# A two-helix minibinder for a DUF429 domain protein

The target is a DUF429 domain-containing protein from the TACK group of archaea, and the sequence used may be a single domain of it.

Target sequence: MKFLGLDLSASSRRPTGYCILKADLTCSVGLVWSDEEIVRVCIESKPTIVAIDSPLTSSRRHFRACDLEARRRGFKVLPLTFPAMRELTARGIKLRVELSSLGFKVIEVFPTGAFIALSLTPPKRSLPEAVEGLRSLGLKLPSNVSVHEADAAMSAYVAYKYSKGEVELLGDPSEGVIVIPKTVKSS

Starting design, a 63-residue minibinder: QQSSSKREMIRIALKRLRALLSSPDPGSEEAREKIAALITLIARFIRSLVAEARRSRRSRRQQ

Backbone model:
Amino acid sequence: MKFLGLDLSASSRRPTGYCILKADLTCSVGLVWSDEEIVRVCIESKPTIVAIDSPLTSSRRHFRACDLEARRRGFKVLPLTFPAMRELTARGIKLRVELSSLGFKVIEVFPTGAFIALSLTPPKRSLPEAVEGLRSLGLKLPSNVSVHEADAAMSAYVAYKYSKGEVELLGDPSEGVIVIPKTVKSS
Amino acid sequence: QQSSSKREMIRIALKRLRALLSSPDPGSEEAREKIAALITLIARFIRSLVAEARRSRRSRRQQ
């Protein structure tokens, strides 16, 4: 089984990080820009689950139920009505429809929240600590991983946890669901 | 490598389209959305493949 994580950018002018994660936690990472490149990565790697760091449903409101649930848990979730979020959401929905139509299982993830739920440092706060955290989870990351690729790796890891039922589902399936890993108990 | 990948994408999209058209309820809202998306994807992939072939011919002619 393989898991694909996508750190989706709002437009093709910015890179989208990807991570292809195998069940033994070996992984490869990279950067792509266009939707065609993203679809190509999916076709070539044949992931069981594609995890996308983007809203995959729309709303006329600032927040979906899943966004409000994430915010109540202390996660910083931006309103859907922000211009950059509208662009990202439109791209994410288009990709979800395309990939689902090709037969891929697609889930919405929130890697910053996933890092925090696992008591790890997100890459935008500290890339070295984020990479160390991913390796502590067992991910066999290559050298010189960027912020985009680290977020994609966490997104792929959430898909891996999803396949094992080790996640929480925030929100309502009729309106949108964010997949978050279950919190790690402190020892 | 890109044209090989695009042919594979077209093949997979056509296989999915045939499966949806042969399903018990090809007229459902969900099936119609997927069929429309697959038609759009196939058209995009074909246009991209043709454009690559035309660029390759032009490069060879300018030797």
């Amino acid at each position: 089984m393989k898991f694909l994580g996508l750190d989706l950018s709002a437009s093709s002018r910015r890179p989208t990080g990807y991570c292809i994660l195998k069940a033994d936690l070996t992984c490869s990472v990279g950067l792509v820009w266009s939707d065609e490149e993203i679809v190509r990565v999916c076709i070539e790697s044949k992931p069981t689950i594609v995890a996308i760091d983007s809203p995959l449903t729309s709303s006329r409101r600032h927040f979906r139920a899943c966004d409000l649930e994430a915010r109540r848990r202390g996660f910083k979730v931006l309103p859907l009505t922000f211009p950059a979020m509208r662009e990202l959401t439109a791209r994410g929905i288009k990709l979800r429809v395309e990939l689902s139509s090709l037969g891929f299982k697609v889930i919405e993830v929130f890697p910053t929240g996933a890092f925090i739920a696992l008591s790890l440092t997100p890459p935008k706060r500290s890339l070295p600590e984020a990479v160390e955290g991913l390796r502590s989870l067992g991910l066999k990351l290559p050298s010189n991983v960027s912020v985009h690729e680290a977020d994609a790796a966490m997104s792929a890891y959430v898909a891996y946890k999803y396949s094992k039922g080790e996640v929480e589902l925030l929100g309502d399936p009729s309106e949108g669901v964010i997949v978050i890993p279950k919190t790690v108990k402190s020892s | 490598q890109q044209s090989s990948s695009k042919r594979e994408m077209i093949r997979i999209a056509l296989k999915r389209l045939r499966a949806l058209l042969s399903s018990p309820d090809p007229g459902s809202e969900e099936a119609r959305e997927k069929i429309a998306a697959l038609i759009t994807l196939i058209a995009r992939f074909i246009r991209s493949l043709v454009a690559e072939a035309r660029r390759s011919r032009r490069s060879r002619r300018q030797q």

The site spans two helical stretches of the target. One presents E36, V39, R40, I43 and E44. The other presents V97, E98, S100, S101 and L102, followed by G103 in a loop. All structures and binding effects here are model predictions, and experiments could show something different.

## The inner faces of the two helices

The first variant is S5->D, in binder helix 1, where serine rests against target R40 and hydrogen-bonds to E44. The calculation disfavors it. No reliable binding position emerges, possibly because aspartate puts a negative charge beside E44. The starting design remains the running best.

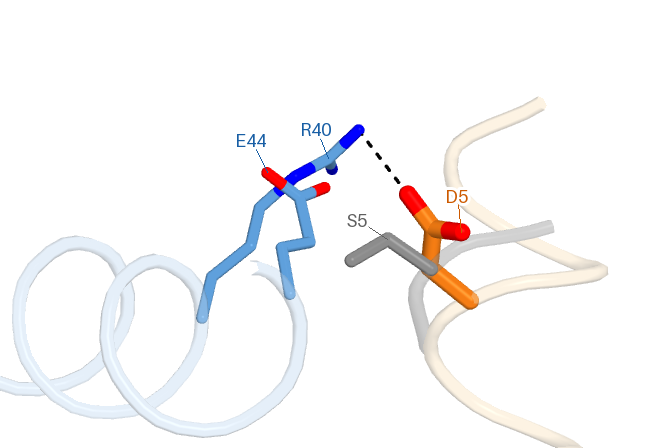
S5->D beside target R40 and E44, with the old side chain gray, the new one orange and target residues blue. Only one of the repeated predictions is pictured each time, with dashes for its possible hydrogen bonds; the text goes by what most predictions agree on, which may be fewer bonds.

Next comes I12->H + L41->Q + R44->K + F45->H. Binder I12 lies against target I43. On helix 2, L41 contacts target E98 and L102, R44 forms a salt bridge with E98 while sitting near the like-charged K94, and F45 grazes V39. The set is computed to be strongly unfavorable, and its placement is uncertain. Making three hydrophobic side chains polar probably weakens the nonpolar face, though no single replacement can be blamed.

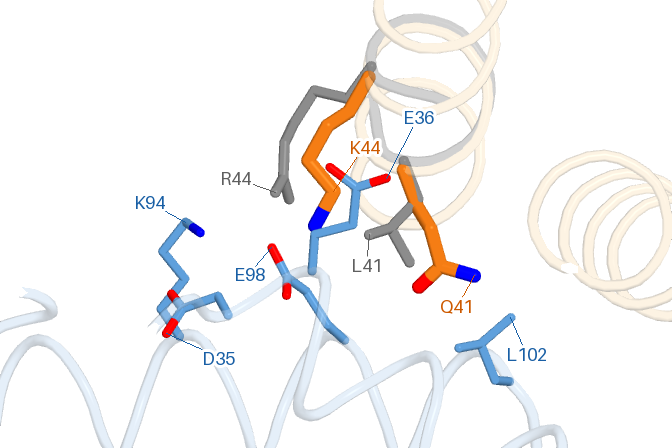
R44->K and L41->Q, overlaid on the earlier design's pose, with target D35, E36, K94, E98 and L102.

E8->R reverses the charge of a helix 1 residue that only brushes target I43. The calculation is indifferent, and the replacement is not kept. The arginine ends up near the like-charged target K46, apparently at little net cost.

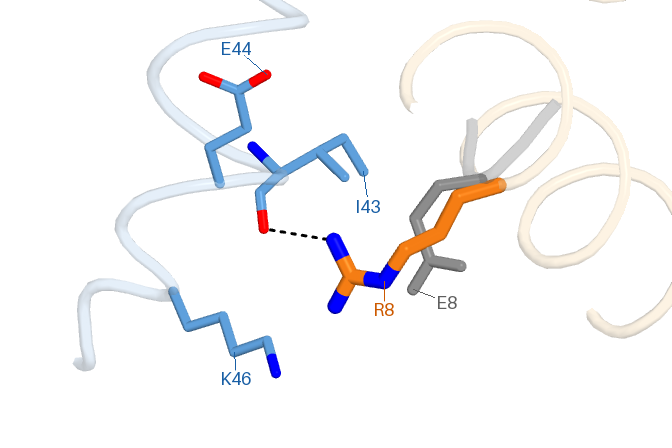
E8->R with target I43, E44 and K46.

## The S101 to G103 edge and the binder's tail

Binder R16, on helix 1, hydrogen-bonds to the backbone of target S101 and lies along L102 and G103. The variant R16->Y is disfavored by the calculation. The model cannot place it with confidence. Backbone carbonyls at the end of a helix are good partners for arginine, and a stiff, neutral ring may be unable to reach them in the same way.

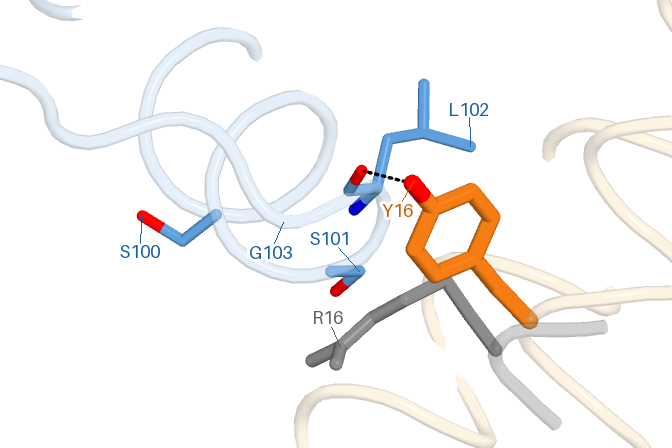
R16->Y with target S100, S101, L102 and G103.

S56->A + Q63->N alters late helix 2 and the terminal loop, where neither residue has a lasting target contact. The computed result is essentially unchanged, so the running best stands. Both new residues also stay clear of the target, which likely explains the tie.

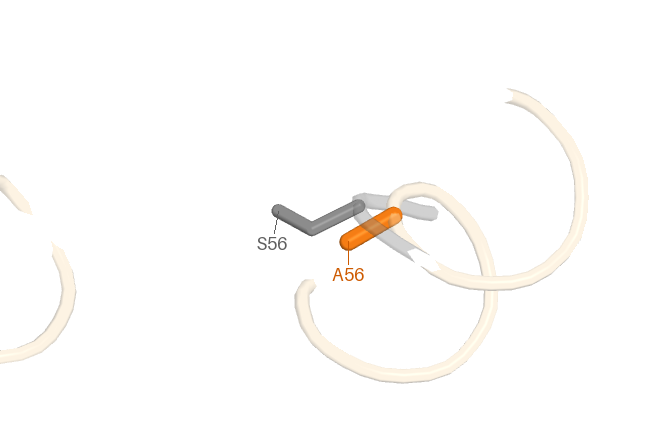
S56->A, with no target residue near enough to draw.

I12->P + R16->G replaces the binder side chains that meet target I43 and the S101 to G103 edge. This pair is computed to be unfavorable. Its binding mode is unresolved. Proline and glycine both tend to destabilize helices, and glycine has no side chain to reach S101, so either could contribute.

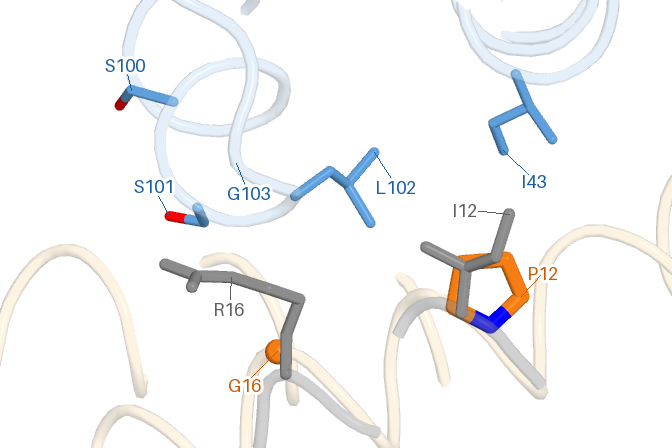
R16->G and I12->P with target I43, S100, S101, L102 and G103.

## Along helix 2

In A37->T, the original binder alanine makes only glancing contact with target V97 and S101. The calculation favors the variant, which becomes the running best. Threonine settles against V97, E98 and S101. Its slightly larger, partly polar side chain seems to fill space that alanine leaves open on this mixed surface.

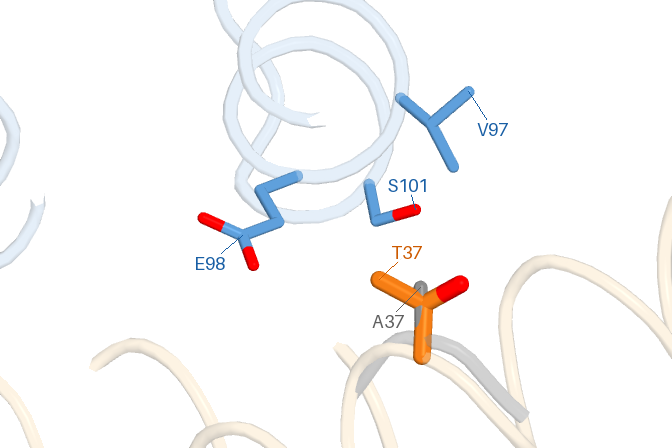
A37->T with target V97, E98 and S101.

Farther along, binder S48 hydrogen-bonds to target E36, and the next variant is S48->K. It is computed to be unfavorable. The lysine does form a salt bridge with E36, so the contacts alone do not explain the result. An exposed ion pair on a flexible side chain may be worth less here than a short hydrogen bond.

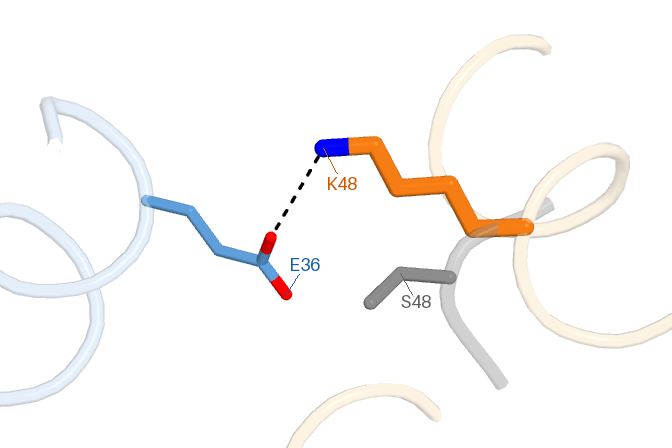
S48->K with target E36.

## Helix 1 and its neighbors across the site

R16->M changes the binder residue that hydrogen-bonds to the target S101 backbone and touches L102 and G103. The calculation disfavors it heavily, giving no dependable arrangement for the complex. Methionine keeps a long, flexible chain but lacks charge and hydrogen-bond donors. Together with the tyrosine result, this suggests that arginine's tip matters and bulk alone is insufficient.

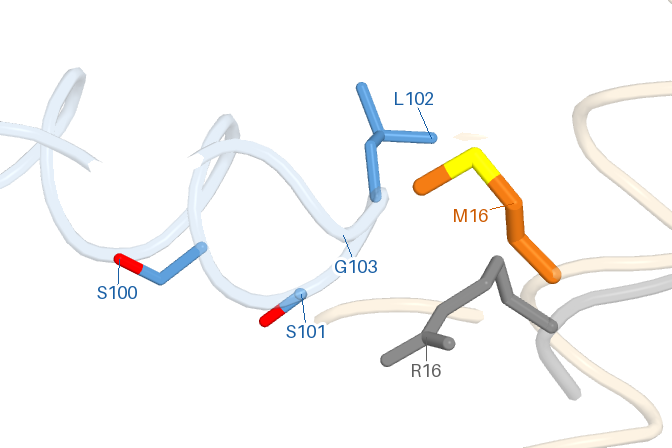
R16->M, overlaid on the earlier design's pose, with target S100, S101, L102 and G103.

The following variant is K6->R + M9->L + I12->V + L41->K. In the running best, K6 just reaches target E36, M9 lies across V39, R40 and I43, I12 meets I43, and L41 meets E98 and L102. The combination is computed to be very unfavorable, with no settled binding position. A charge against L102 or a poorer fit of branched leucine at position 9 could be responsible, but the effects cannot be separated.

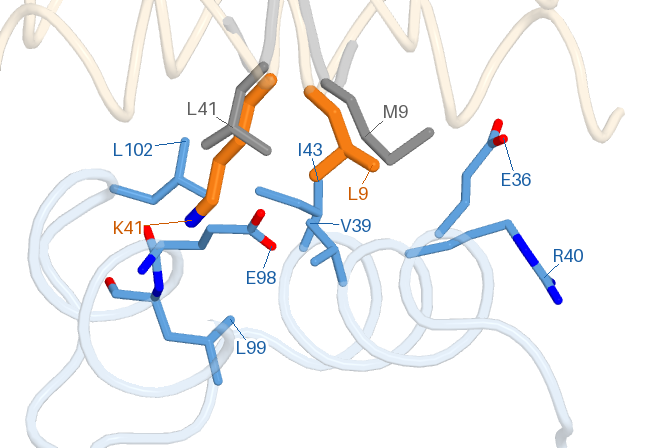
M9->L and L41->K, overlaid on the earlier design's pose, with target E36, V39, R40, I43, E98, L99 and L102.

E8->M + M9->R + R16->M + E33->W involves two light contacts, binder E8 with target I43 and binder E33 with V97. It also involves M9 on the V39, R40 and I43 patch and R16 at the S101 edge. The calculation strongly disfavors it and leaves the docking in doubt. R16->M is already costly alone, and arginine at position 9 would bring a positive charge toward target R40. Little can be concluded about the other two.

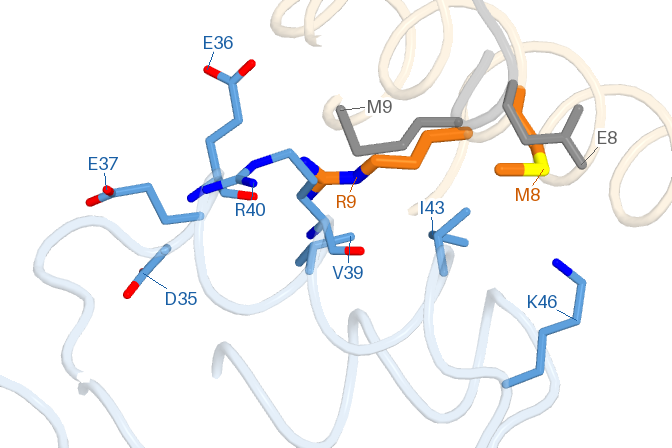
M9->R and E8->M, overlaid on the earlier design's pose, with target D35, E36, E37, V39, R40, I43 and K46.

I12->V + L20->V shortens two helix 1 side chains, of which I12 touches target I43 and L20 has no consistent target contact. The pair is favored by the calculation and is carried forward as the running best. V12 still meets I43, and V20 stays off the target. The contacts offer no clear reason for the gain, but they show that valine is large enough at position 12.

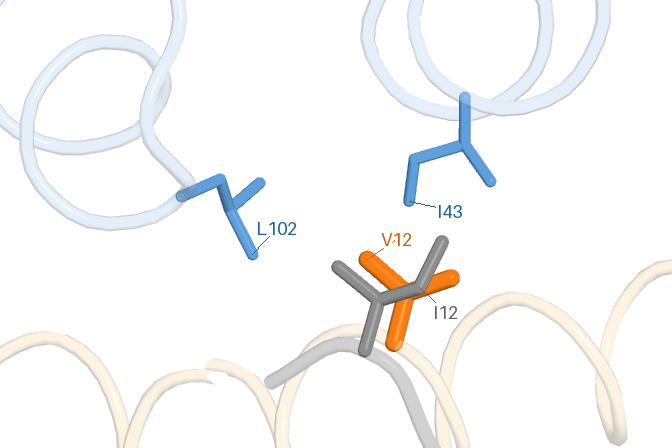
I12->V with target I43 and L102.

## The rim around E36 and the helix ends

V12->I + R16->N + R44->K + S48->E comes next. Binder V12 contacts target I43, and R16 bonds to the S101 backbone and touches L102. R44 pairs with E98 near K94, while S48 hydrogen-bonds to E36. The variant is computed to be far less favorable.

I12 now reaches both I43 and L102, and binder E8 gains contact with I43, while L38 loses L102. N16 touches S101 and L102, with its hydrogen bond shifted to the L102 backbone. K44 remains near K94 without the salt bridge, and E48 faces the like-charged E36. That repulsion and the loss of R16 are plausible causes, although neither is isolated here.

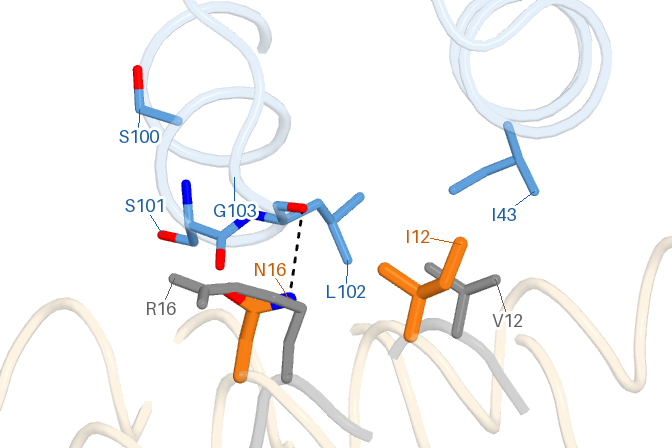
R16->N and V12->I with target I43, S100, S101, L102 and G103.

In K6->L + E8->R + E33->L + R44->S, binder K6 starts in a salt bridge with target E36, and R44 in one with E98, close to K94. E8 skims I43, and E33 has no regular contact. The calculation favors this set, making it the running best.

L6 and S44 each touch E36 lightly, R8 lies against I43, and L33 remains away from the target. Both salt bridges are gone, so neither appears essential. Relief of repulsion from K94 may help, but credit belongs to the whole set, and E8->R alone was neutral in the starting design.

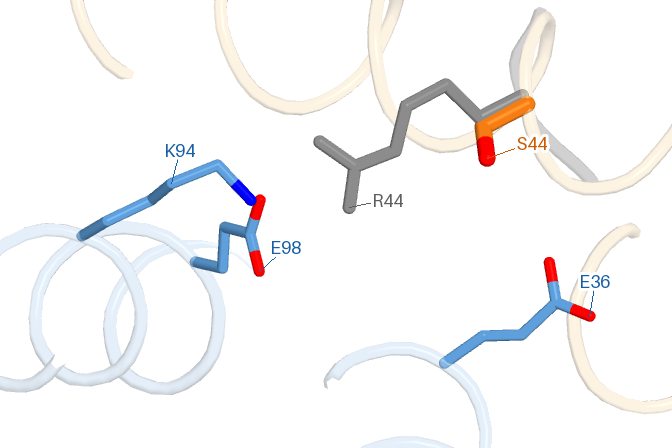
R44->S with target E36, K94 and E98.

S4->K changes a residue early in helix 1 that has no persistent target contact. The calculation finds no real difference, and serine is retained. Lysine also makes no steady contact, which probably accounts for the lack of effect.

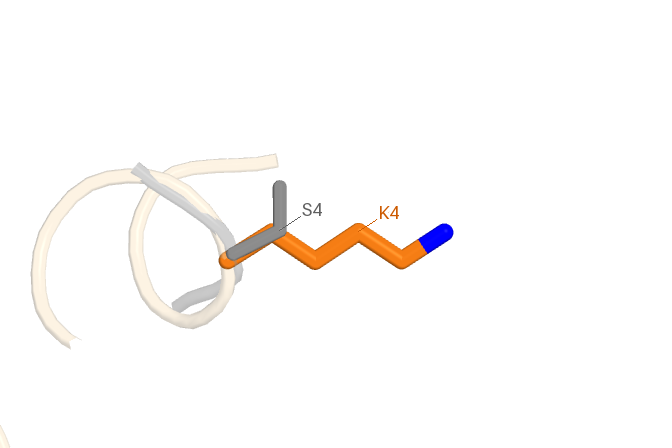
S4->K, with no target residue close enough to show.

## What the target wants from a binder

The overall best design carries K6->L + E8->R + I12->V + L20->V + E33->L + A37->T + R44->S. It is computed to be far more favorable than the start, and its interface is predicted with confidence.

Final design: QQSSSLRRMIRVALKRLRAVLSSPDPGSEEARLKIATLITLIASFIRSLVAEARRSRRSRRQQ

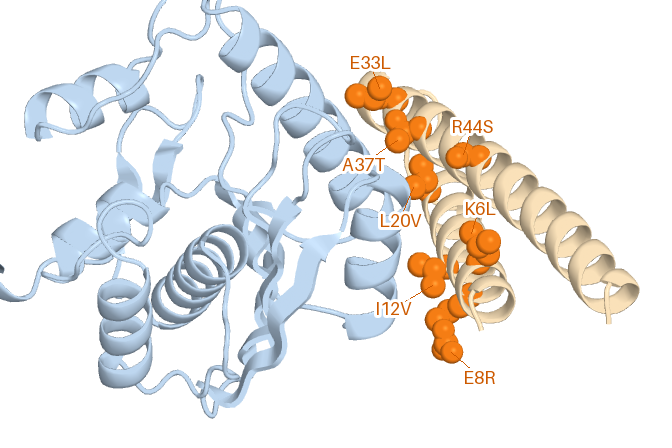
The whole final complex, with the target pale blue, the binder pale orange and side chains that differ from the start as orange spheres.

The predictions favor a hydrophobic center, with binder M9 and V12 over the target patch of V39, R40 and I43, and L38 and L41 against L102. Binder R8, K34 and F45 add contacts with I43, S101 and E36, respectively. Evidence for keeping positions 9 and 41 nonpolar comes only from combined replacements.

Around that center, the predictions favor arginine at binder position 16 for the S101 backbone, threonine at 37 against V97, E98 and S101, and small hydrogen-bonding serines at 5 and 48 for target E44 and E36. They argue against replacing R16, placing acids beside those two glutamates, or putting polar or helix-breaking residues in the center. An added salt bridge does not guarantee better predicted binding, and the replacements tried near the binder's ends, away from the target, make little difference.